# Annotated Walk-Through: Nanobody Variants Against a Nucleotidyltransferase Domain

The target is the polymerase beta nucleotidyltransferase domain-containing protein from Runella.

Target sequence: MQSLTTIIQYLENSLFFQTYNLEKIGIFGSVAREEDANDLDLLIDGDPSDFKKWIQFKEKIEADLAIKVDIMFEKYADPIILYRAKKDLIYATRH

Starting nanobody, with both chains numbered sequentially as shown: QVQLQESGGGLVQAGGSLRLSCATSTHNFSRYGFAWFRQAPGKEREFVAVLKASGGKTDYANSVKNRFTISRDNAKNTVYLQMNSLKPEDTAVYYCAAFDERYLSKLSDKSLNWGQGTQVTVSS

The predicted pose of the binder on its target:
Amino acid sequence: MQSLTTIIQYLENSLFFQTYNLEKIGIFGSVAREEDANDLDLLIDGDPSDFKKWIQFKEKIEADLAIKVDIMFEKYADPIILYRAKKDLIYATRH
Amino acid sequence: QVQLQESGGGLVQAGGSLRLSCATSTHNFSRYGFAWFRQAPGKEREFVAVLKASGGKTDYANSVKNRFTISRDNAKNTVYLQMNSLKPEDTAVYYCAAFDERYLSKLSDKSLNWGQGTQVTVSS
């Protein structure tokens, strides 16, 4: 059973942020609302064309948390979809 | 939407070389980035190589680095994958994909335009 708190603690592993060169990871959707979820929706500030990096990132989280991960990239997101995501948004941050 | 047609697959001996082509139908070839993925029988499609639209930067899966080279010919609107020092584990259907960075909002198969694939078989 993966709670929002457990997911945030997992993501805030300092090696994890360092490995993927991230300052923050946004959580939105059902997980952020603490509802039943089949997917973990993440908002990332990064270059979407870095396929090797983001596939490794996605697969690592999916393996460790046993949940399907969907990644949205902030830079090119549809403004309406991004606005709705930001209403629920909770950040895991680098420390 | 970009139409893609892969060619150049076939049977080759281990240690040999093969060059795959991905012909495209677009007026703005230089705006697109391109990637090669492959799918071996019973396995999921895996990343092979990418050529980014901006700056021409490339990246490769560790398993093919220093053996495969992705390139483009703007005059022919064609992307290539030069495959050297081929191994039996390189046997797969190879797929070309095109992307426009400005429409890559999600990491999903739906963000990419795929070709039909070309079979590469490396005999031992």

Every structure and every binding outcome described here was computed, not measured at the bench.

## Trial 1: tyrosine at 99, arginine at 112

The first variant carried tyrosine in place of Phe99 and arginine in place of Leu112. Both binder residues sit in CDR3. In the starting design, Phe99 packed against the target's Ser49 and Phe51, and Leu112 also rested on target Phe51.

Variant Phe99 to tyrosine with Leu112 to arginine, scored against the target: a large predicted loss in affinity. The starting design remained the best. The model could not place this variant reliably, so its new contacts cannot be read. One plausible reason is that arginine brought a positive charge to a spot where leucine had met an aromatic ring.

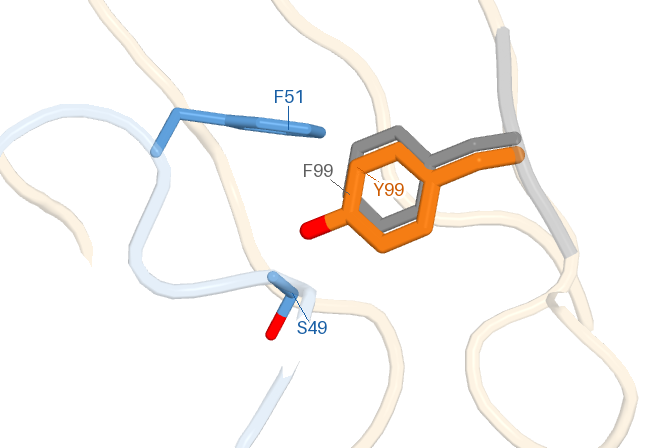
Tyrosine in place of Phe99, laid onto the earlier design's pose near target residues Ser49 and Phe51, with the old side chain in gray, the new one in orange and the target's residues in blue. In every panel, a dashed line is a polar contact in that particular model; the text goes by what most predictions agree on, which may be fewer bonds.

## Trial 2: leucine at 99, threonine at 105

This variant placed leucine at Phe99 and threonine at Ser105, another CDR3 residue. Phe99 packed on target Ser49 and Phe51, while Ser105 paired backbone to backbone with target Phe73.

As a result of the two mutations, affinity toward the target was predicted to be lost, and by a large margin. The starting design still stood. No trustworthy pose emerged, so the fate of either contact is unknown. Leucine is greasy but not aromatic, which may have made it a poorer partner for target Phe51; the threonine could also have contributed.

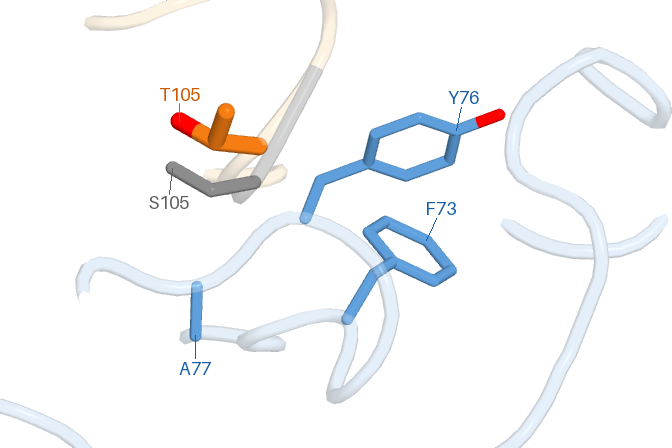
Threonine in place of Ser105, with target residues Phe73, Tyr76 and Ala77.

## Trial 3: valine at 35, isoleucine at 104

Here valine replaced Ala35, in CDR1, and isoleucine replaced Leu104, in CDR3. Ala35 only grazed target Phe51. Leu104 packed on the target's Pro48, Ser49 and Phe51.

As long as both mutations were included, the binder was predicted to underperform the best design so far, by a clear but not large margin. The starting design was kept. Val35 made no lasting target contact, and Ile104 kept Pro48 and Phe51 but not Ser49. Binder Leu107 newly touched target Phe51. These modest shifts do not clearly explain the loss.

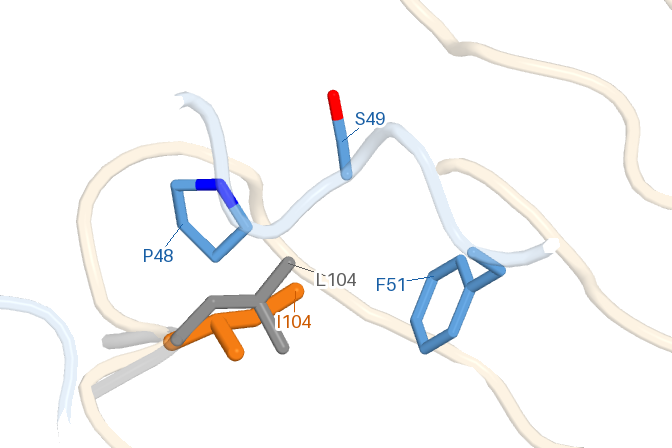
Isoleucine in place of Leu104, with target residues Pro48, Ser49 and Phe51.

## Trial 4: alanine at 31, tyrosine at 106

This variant had alanine in place of Arg31, in CDR1, and tyrosine in place of Lys106, in CDR3. Arg31 had no lasting contact with the target, and Lys106 made only light contact with target Ile71 and Phe73.

The binder with these two mutations was predicted to outbind the best design so far by a large margin. It became the new best, so both mutations were carried forward. Tyr106 hydrogen-bonded to target Asp41 and Asp70 and packed on Asp70, Ile71 and Met72. Binder Lys52 lost its salt bridges with target Asp47 and Asp50. Tyrosine combines an aromatic ring with a polar hydroxyl, which probably suits this mixed acidic and greasy patch. Ala31 touched nothing steadily, but its share was not isolated.

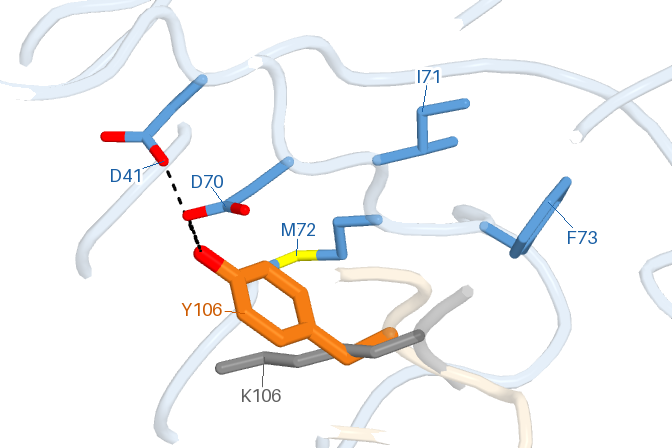
Tyrosine in place of Lys106, with target residues Asp41, Asp70, Ile71, Met72 and Phe73.

## Trial 5: isoleucine at 99, alanine at 104

Built on the new best, this variant put isoleucine at Phe99 and alanine at Leu104. Phe99 now packed on target Phe51 alone, and Leu104 had slight contact with target Pro48, Phe51 and Phe73.

Variant Phe99 to isoleucine with Leu104 to alanine, scored against the target: a large predicted loss in affinity. The Trial 4 design stayed in place. Ile99 still reached target Phe51 and Ala104 touched Pro48, but binder Ala35, Phe37 and Phe47 all let go of Phe51. Both new side chains are smaller than the old ones, which may have left the greasy surface around Phe51 less well filled.

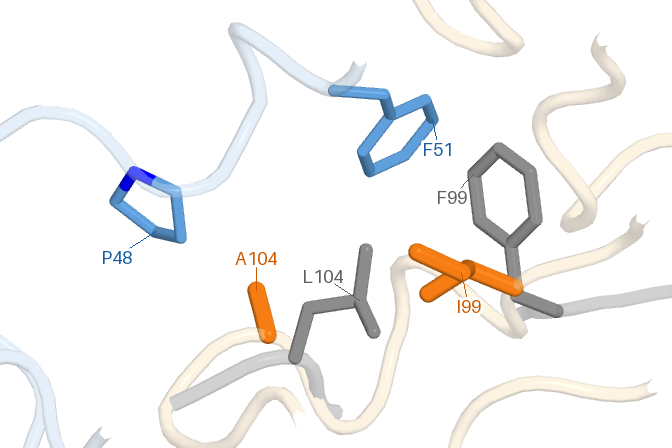
Alanine in place of Leu104 and isoleucine in place of Phe99, with target residues Pro48 and Phe51.

## Trial 6: aspartate at 104, alanine at 105

The next variant carried aspartate in place of Leu104 and alanine in place of Ser105. Leu104 lightly met target Pro48, Phe51 and Phe73. Ser105 held its backbone pairing with target Phe73 and packed on Tyr76.

As a result of these mutations, affinity toward the target was predicted to be lost, again by a large margin, leaving the best design unchanged. The variant's pose was too uncertain to interpret. Aspartate's negative charge is a likely mismatch for the nonpolar target residues that Leu104 had faced.

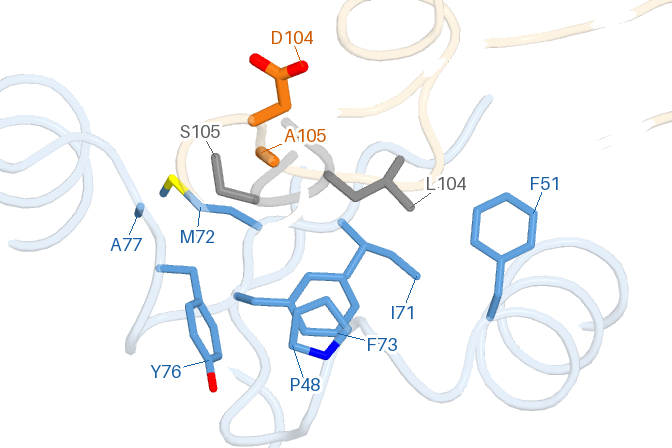
Alanine in place of Ser105 and aspartate in place of Leu104, with target residues Pro48, Phe51, Ile71, Met72, Phe73, Tyr76 and Ala77.

## Trial 7: glutamine at 99, valine at 105

This time glutamine replaced Phe99, which packed on target Phe51, and valine replaced Ser105, which paired with target Phe73 through its backbone and lay against Tyr76.

As long as the two mutations were included, the binder was predicted to underperform the best design so far by a large margin. Neither was kept. With no dependable pose, the new contacts stay unknown. Glutamine is polar and lacks an aromatic ring, so it was probably a weak substitute beside target Phe51.

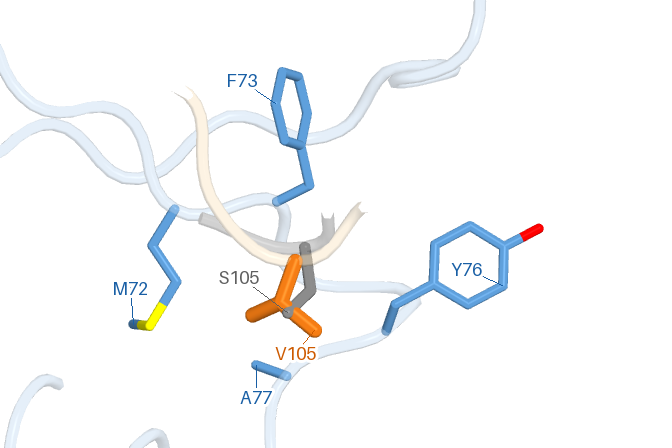
Valine in place of Ser105, with target residues Met72, Phe73, Tyr76 and Ala77.

## Trial 8: arginine at 50, valine at 107

Arginine took the place of Val50, in CDR2, and valine that of Leu107, in CDR3. Val50 packed on target Phe51. Leu107 packed on target Trp54, Ile55 and Ile71, and its backbone paired with that of Ile71.

The binder with both mutations was predicted to underperform the best design so far, with a large drop. The Trial 4 design carried on. The model gave no reliable arrangement for this variant. Arginine is bulky and charged where a small nonpolar residue had met Phe51, and valine offers less greasy surface than leucine; either could have mattered.

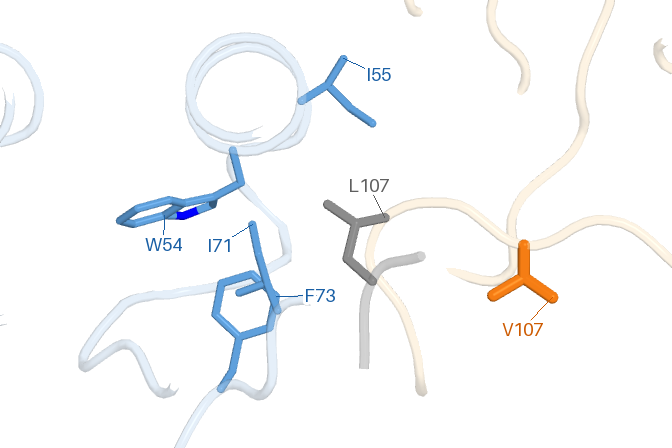
Valine in place of Leu107, laid onto the earlier design's pose, with target residues Trp54, Ile55, Ile71 and Phe73.

## Trial 9: tyrosine at 99, threonine at 109

Tyrosine returned at Phe99, now beside threonine in place of Asp109, in CDR3. Phe99 packed on target Phe51. Asp109 formed salt bridges with target Lys58 and Lys68, though it also sat near the like-charged Glu62.

Variant Phe99 to tyrosine with Asp109 to threonine, scored against the target: a large predicted loss in affinity. The best design did not change. This pose was readable: Tyr99 packed on target Ser49 and Phe51, and binder Lys52 regained salt bridges with Asp47 and Asp50. Thr109, however, had no steady contact. Being uncharged, it could not replace the salt bridges to the two lysines, a probable part of the loss.

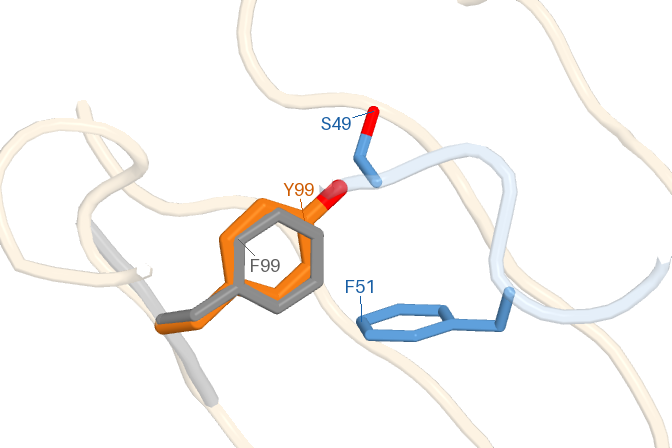
Tyrosine in place of Phe99, with the old binder laid onto the new pose near target residues Ser49 and Phe51.

## Trial 10: threonine at 105, leucine at 106

Threonine replaced Ser105, which had its backbone pairing with target Phe73 and packed on Tyr76. Leucine replaced Tyr106, which hydrogen-bonded to target Asp41 and Asp70 and packed on Asp70, Ile71 and Met72.

As a result of this pair, affinity toward the target was predicted to be lost, plainly but not by a large margin. The Trial 4 design held its place. Thr105 preserved both of serine's contacts, whereas Leu106 kept only the packing on Met72. Leucine has no polar group to offer the aspartates, which likely accounts for some of the drop.

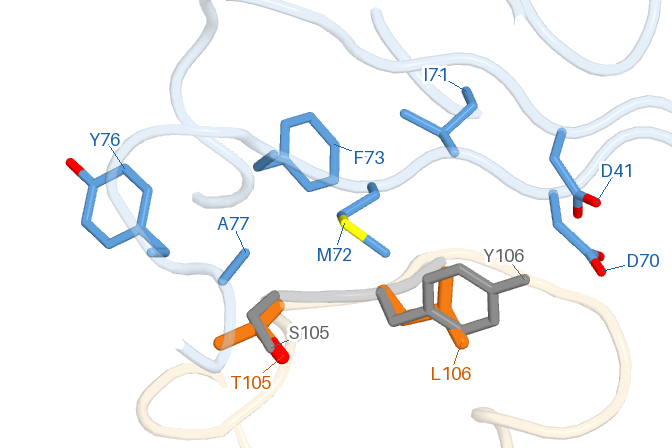
Threonine in place of Ser105 and leucine in place of Tyr106, with target residues Asp41, Asp70, Ile71, Met72, Phe73, Tyr76 and Ala77.

## Trial 11: glycine at 104, aspartate at 105

Glycine stood in for Leu104, which lightly touched target Pro48, Phe51 and Phe73. Aspartate stood in for Ser105, which paired with Phe73 and packed on Tyr76.

As long as these mutations were included, the binder was predicted to underperform the best design so far by a large margin, so they were dropped. The pose could not be trusted. Glycine has no side chain with which to cover the nonpolar surface, a plausible cause alongside the new charge at 105.

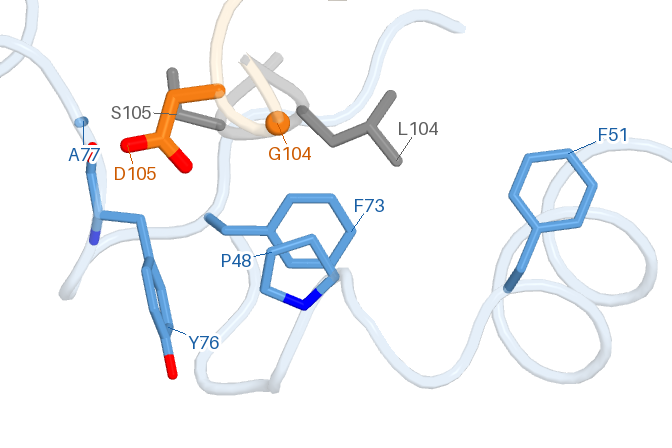
Aspartate in place of Ser105 and glycine in place of Leu104, laid onto the earlier design's pose, with target residues Pro48, Phe51, Phe73, Tyr76 and Ala77.

## Trial 12: isoleucine at 50 and 59

Isoleucine replaced two CDR2 residues: Val50, which packed on target Phe51, and Asp59, which packed on and formed a salt bridge with the target's Lys52.

The binder with the two isoleucines was predicted to underperform the best design so far, and the gap was large. The earlier design stayed. No confident contacts could be drawn from the model. Isoleucine at 59 cannot pair with a lysine's charge, which may have cost more than the small size change at 50, though the two were not separated.

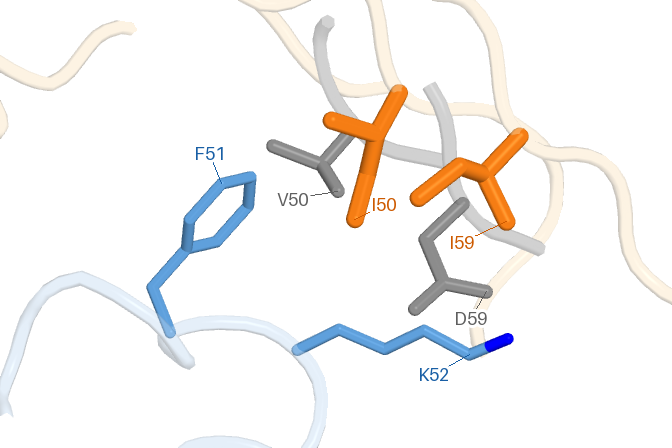
Isoleucine in place of Val50 and of Asp59, with target residues Phe51 and Lys52.

## Trial 13: serine at 35, arginine at 104

Serine replaced Ala35, which in this design packed on target Phe51, and arginine replaced Leu104, with its light contacts to target Pro48, Phe51 and Phe73.

Variant Ala35 to serine with Leu104 to arginine, scored against the target: a large predicted loss in affinity. The best design was unaltered. Ser35 had no steady contact, and Arg104 packed on target Pro48 and Tyr76. Binder Phe37 and Phe47 lost their hold on Phe51. Polar serine and charged arginine probably both suited this nonpolar area less well.

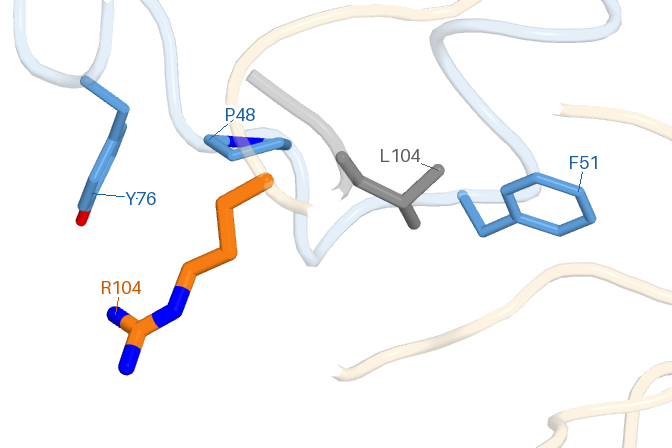
Arginine in place of Leu104, with target residues Pro48, Phe51 and Tyr76.

## Trial 14: isoleucine at 107, asparagine at 109

Isoleucine was placed at Leu107, which packed on target Trp54, Ile55 and Ile71 and paired with Ile71 through the backbone. Asparagine was placed at Asp109, the partner of target Lys58 and Lys68.

As a result of the change, affinity toward the target was predicted to be lost by a large margin, and the Trial 4 design remained the reference. The variant had no dependable pose. Asparagine is close to aspartate in size but neutral, so losing the charge opposite two lysines is a reasonable suspect.

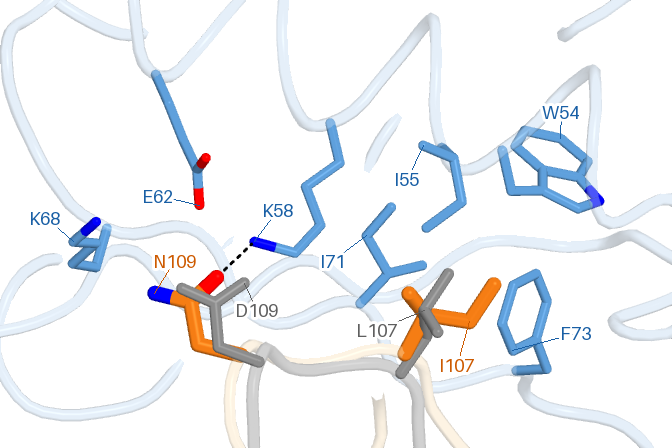
Isoleucine in place of Leu107 and asparagine in place of Asp109, with target residues Trp54, Ile55, Lys58, Glu62, Lys68, Ile71 and Phe73.

## Trial 15: leucine at 52, tyrosine at 105

Leucine replaced the binder's Lys52, in CDR2, whose side chain hydrogen-bonded to the backbone of target Ser49. Tyrosine replaced Ser105, which paired with target Phe73 and packed on Tyr76.

As long as both mutations were included, the binder was predicted to outbind the best design so far, by a plain margin. It became the new best, and both were carried forward. Leu52 packed on Ser49. Tyr105 kept the backbone pairing and the Tyr76 contact and added Ala77, while binder Ser108 gained a hydrogen bond to Asp70. Tyrosine's larger aromatic surface probably helped, but the leucine was not tested apart from it.

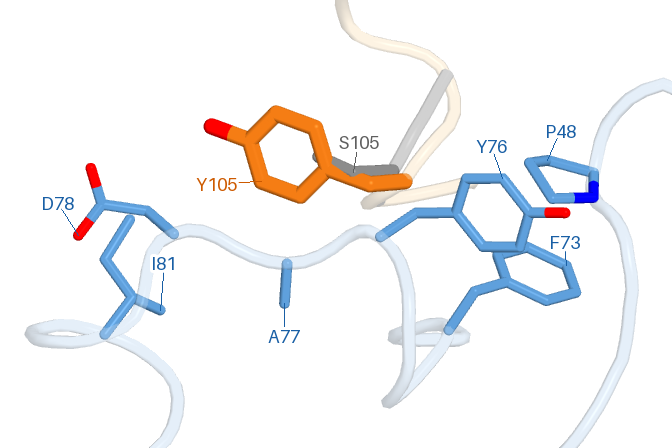
Tyrosine in place of Ser105, with target residues Pro48, Phe73, Tyr76, Ala77, Asp78 and Ile81.

## Trial 16: tyrosine at 99, arginine at 106

On this newer design, tyrosine replaced Phe99, which packed on target Phe51, and arginine replaced Tyr106, which hydrogen-bonded to target Asp70 and packed on Asp70 and Met72.

The binder with these mutations was predicted to underperform the best design so far by a large margin. The Trial 15 design was retained. Its pose was not reliable enough to show what replaced the old contacts. Arginine's positive charge might have been expected to suit Asp70, so charge alone does not explain the result.

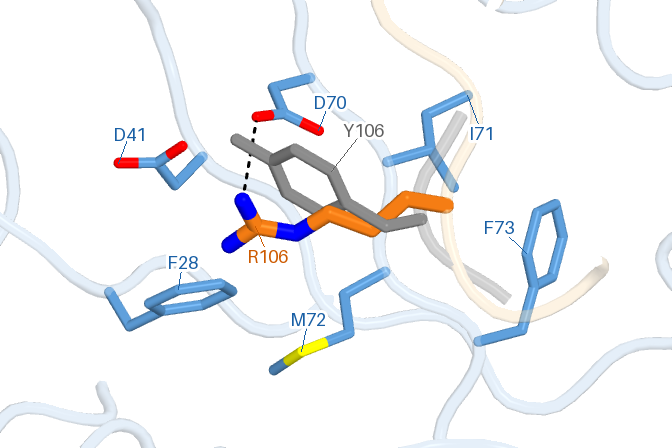
Arginine in place of Tyr106, with target residues Phe28, Asp41, Asp70, Ile71, Met72 and Phe73.

## Trial 17: phenylalanine at 104, lysine at 106

Phenylalanine replaced Leu104, which packed on target Pro48 and Phe51, and lysine returned in place of Tyr106, which held target Asp70 and Met72.

Variant Leu104 to phenylalanine with Tyr106 to lysine, scored against the target: no real change in predicted affinity. The Trial 15 design was kept. Phe104 preserved both of leucine's contacts. Lys106 kept only Met72, and binder Ser108 lost its hydrogen bond to Asp70, but Tyr105 gained Met72 and Leu107 gained Phe51 and Phe73. The gains may have offset the losses.

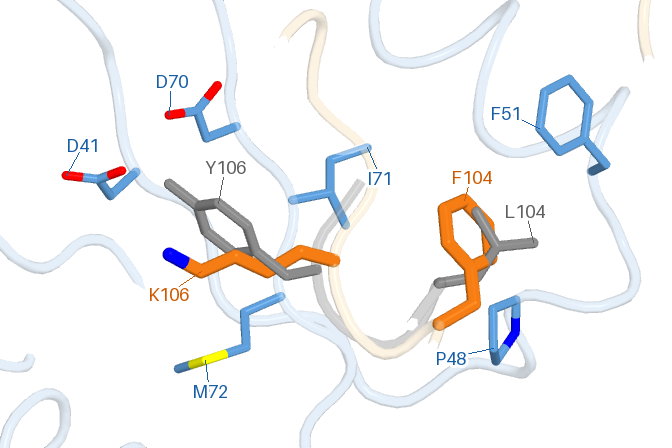
Lysine in place of Tyr106 and phenylalanine in place of Leu104, with target residues Asp41, Pro48, Phe51, Asp70, Ile71 and Met72.

## Trial 18: valine at 59, methionine at 105

Valine replaced Asp59, which had a salt bridge with the target's Lys52 despite lying near like-charged Asp50. Methionine replaced Tyr105, which paired with target Phe73 and packed on Tyr76 and Ala77.

As a result of these mutations, affinity toward the target was predicted to be lost, by a large margin. The best design was unchanged. No clear pose was available. Valine cannot supply the negative charge that met Lys52, and methionine lacks tyrosine's ring; either may have contributed.

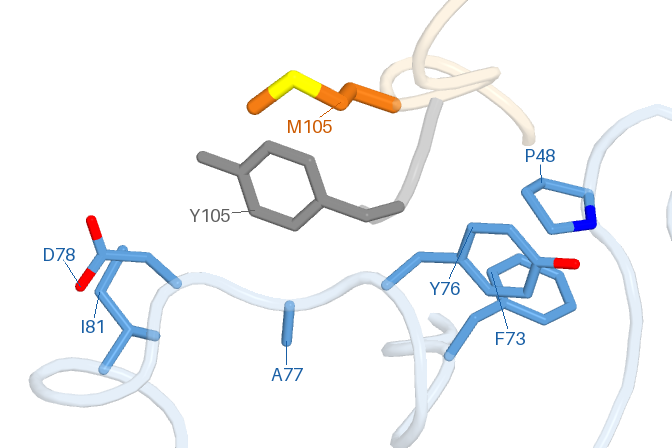
Methionine in place of Tyr105, laid onto the earlier design's pose, with target residues Pro48, Phe73, Tyr76, Ala77, Asp78 and Ile81.

## Trial 19: valine at 35, isoleucine at 112

Valine replaced Ala35, which packed on target Phe51, and isoleucine replaced Leu112, which no longer had a steady target contact.

As long as the pair was included, the binder was predicted to underperform the best design so far, by a plain margin. Neither mutation was kept. Val35 still packed on Phe51 and Ile112 touched nothing steadily. Binder Phe37 lost Phe51 and Tyr106 lost Met72, yet Leu107 gained Phe51 and Lys58, and Lys110 formed a salt bridge with Asp39. This mixed picture does not settle the cause.

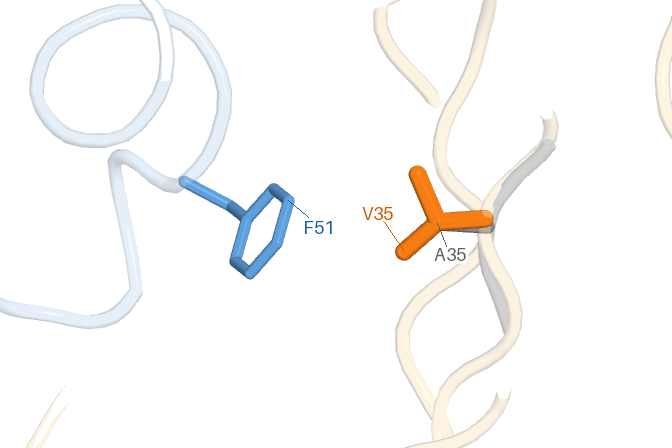
Valine in place of Ala35, with target residue Phe51.

## The final design

The overall best was the Trial 15 design, predicted to bind far better than the start. It carries Ala31, Leu52, Tyr105 and Tyr106.

Final design: QVQLQESGGGLVQAGGSLRLSCATSTHNFSAYGFAWFRQAPGKEREFVAVLLASGGKTDYANSVKNRFTISRDNAKNTVYLQMNSLKPEDTAVYYCAAFDERYLYYLSDKSLNWGQGTQVTVSS

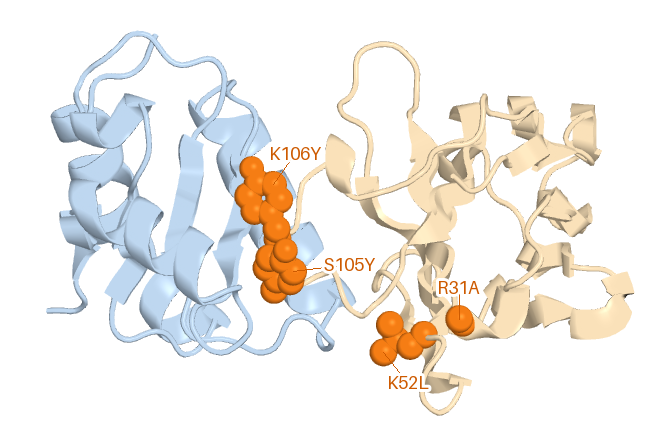
The whole final complex, with the target in pale blue, the binder in pale orange and the side chains that differ from the start as orange spheres.

## What this target wants from a binder

The predictions favor a greasy center bordered by well-placed charges. Target Phe51 is the hub, met by the binder's Ala35, Phe37, Phe47, Val50, Phe99 and Leu104. Position 99 favors phenylalanine: tyrosine, leucine, isoleucine and glutamine all came with large predicted losses, though always beside a second mutation. Position 104 favors a sizeable nonpolar side chain. Leucine and phenylalanine served, isoleucine came with a plain loss, and alanine, glycine, aspartate and arginine with large ones.

Along the target strand, Leu107 is best left alone, since valine and isoleucine both appeared in much weaker predicted variants. Tyrosine looks favorable at 105, where it keeps the pairing with Phe73 and covers Tyr76 and Ala77. Tyrosine also looks useful at 106, near Asp70 and Met72, but less strictly: lysine there was tolerated alongside Phe104.

At the edges, the predictions favor aspartate at 59, facing the target's Lys52, and at 109, facing Lys58 and Lys68. Every uncharged replacement tried at either position came with a large predicted loss. What to avoid, then, is charge or lost bulk around Phe51, and neutral residues opposite those lysines. Because every variant changed two positions at once, these remain well-supported suspicions, not isolated effects.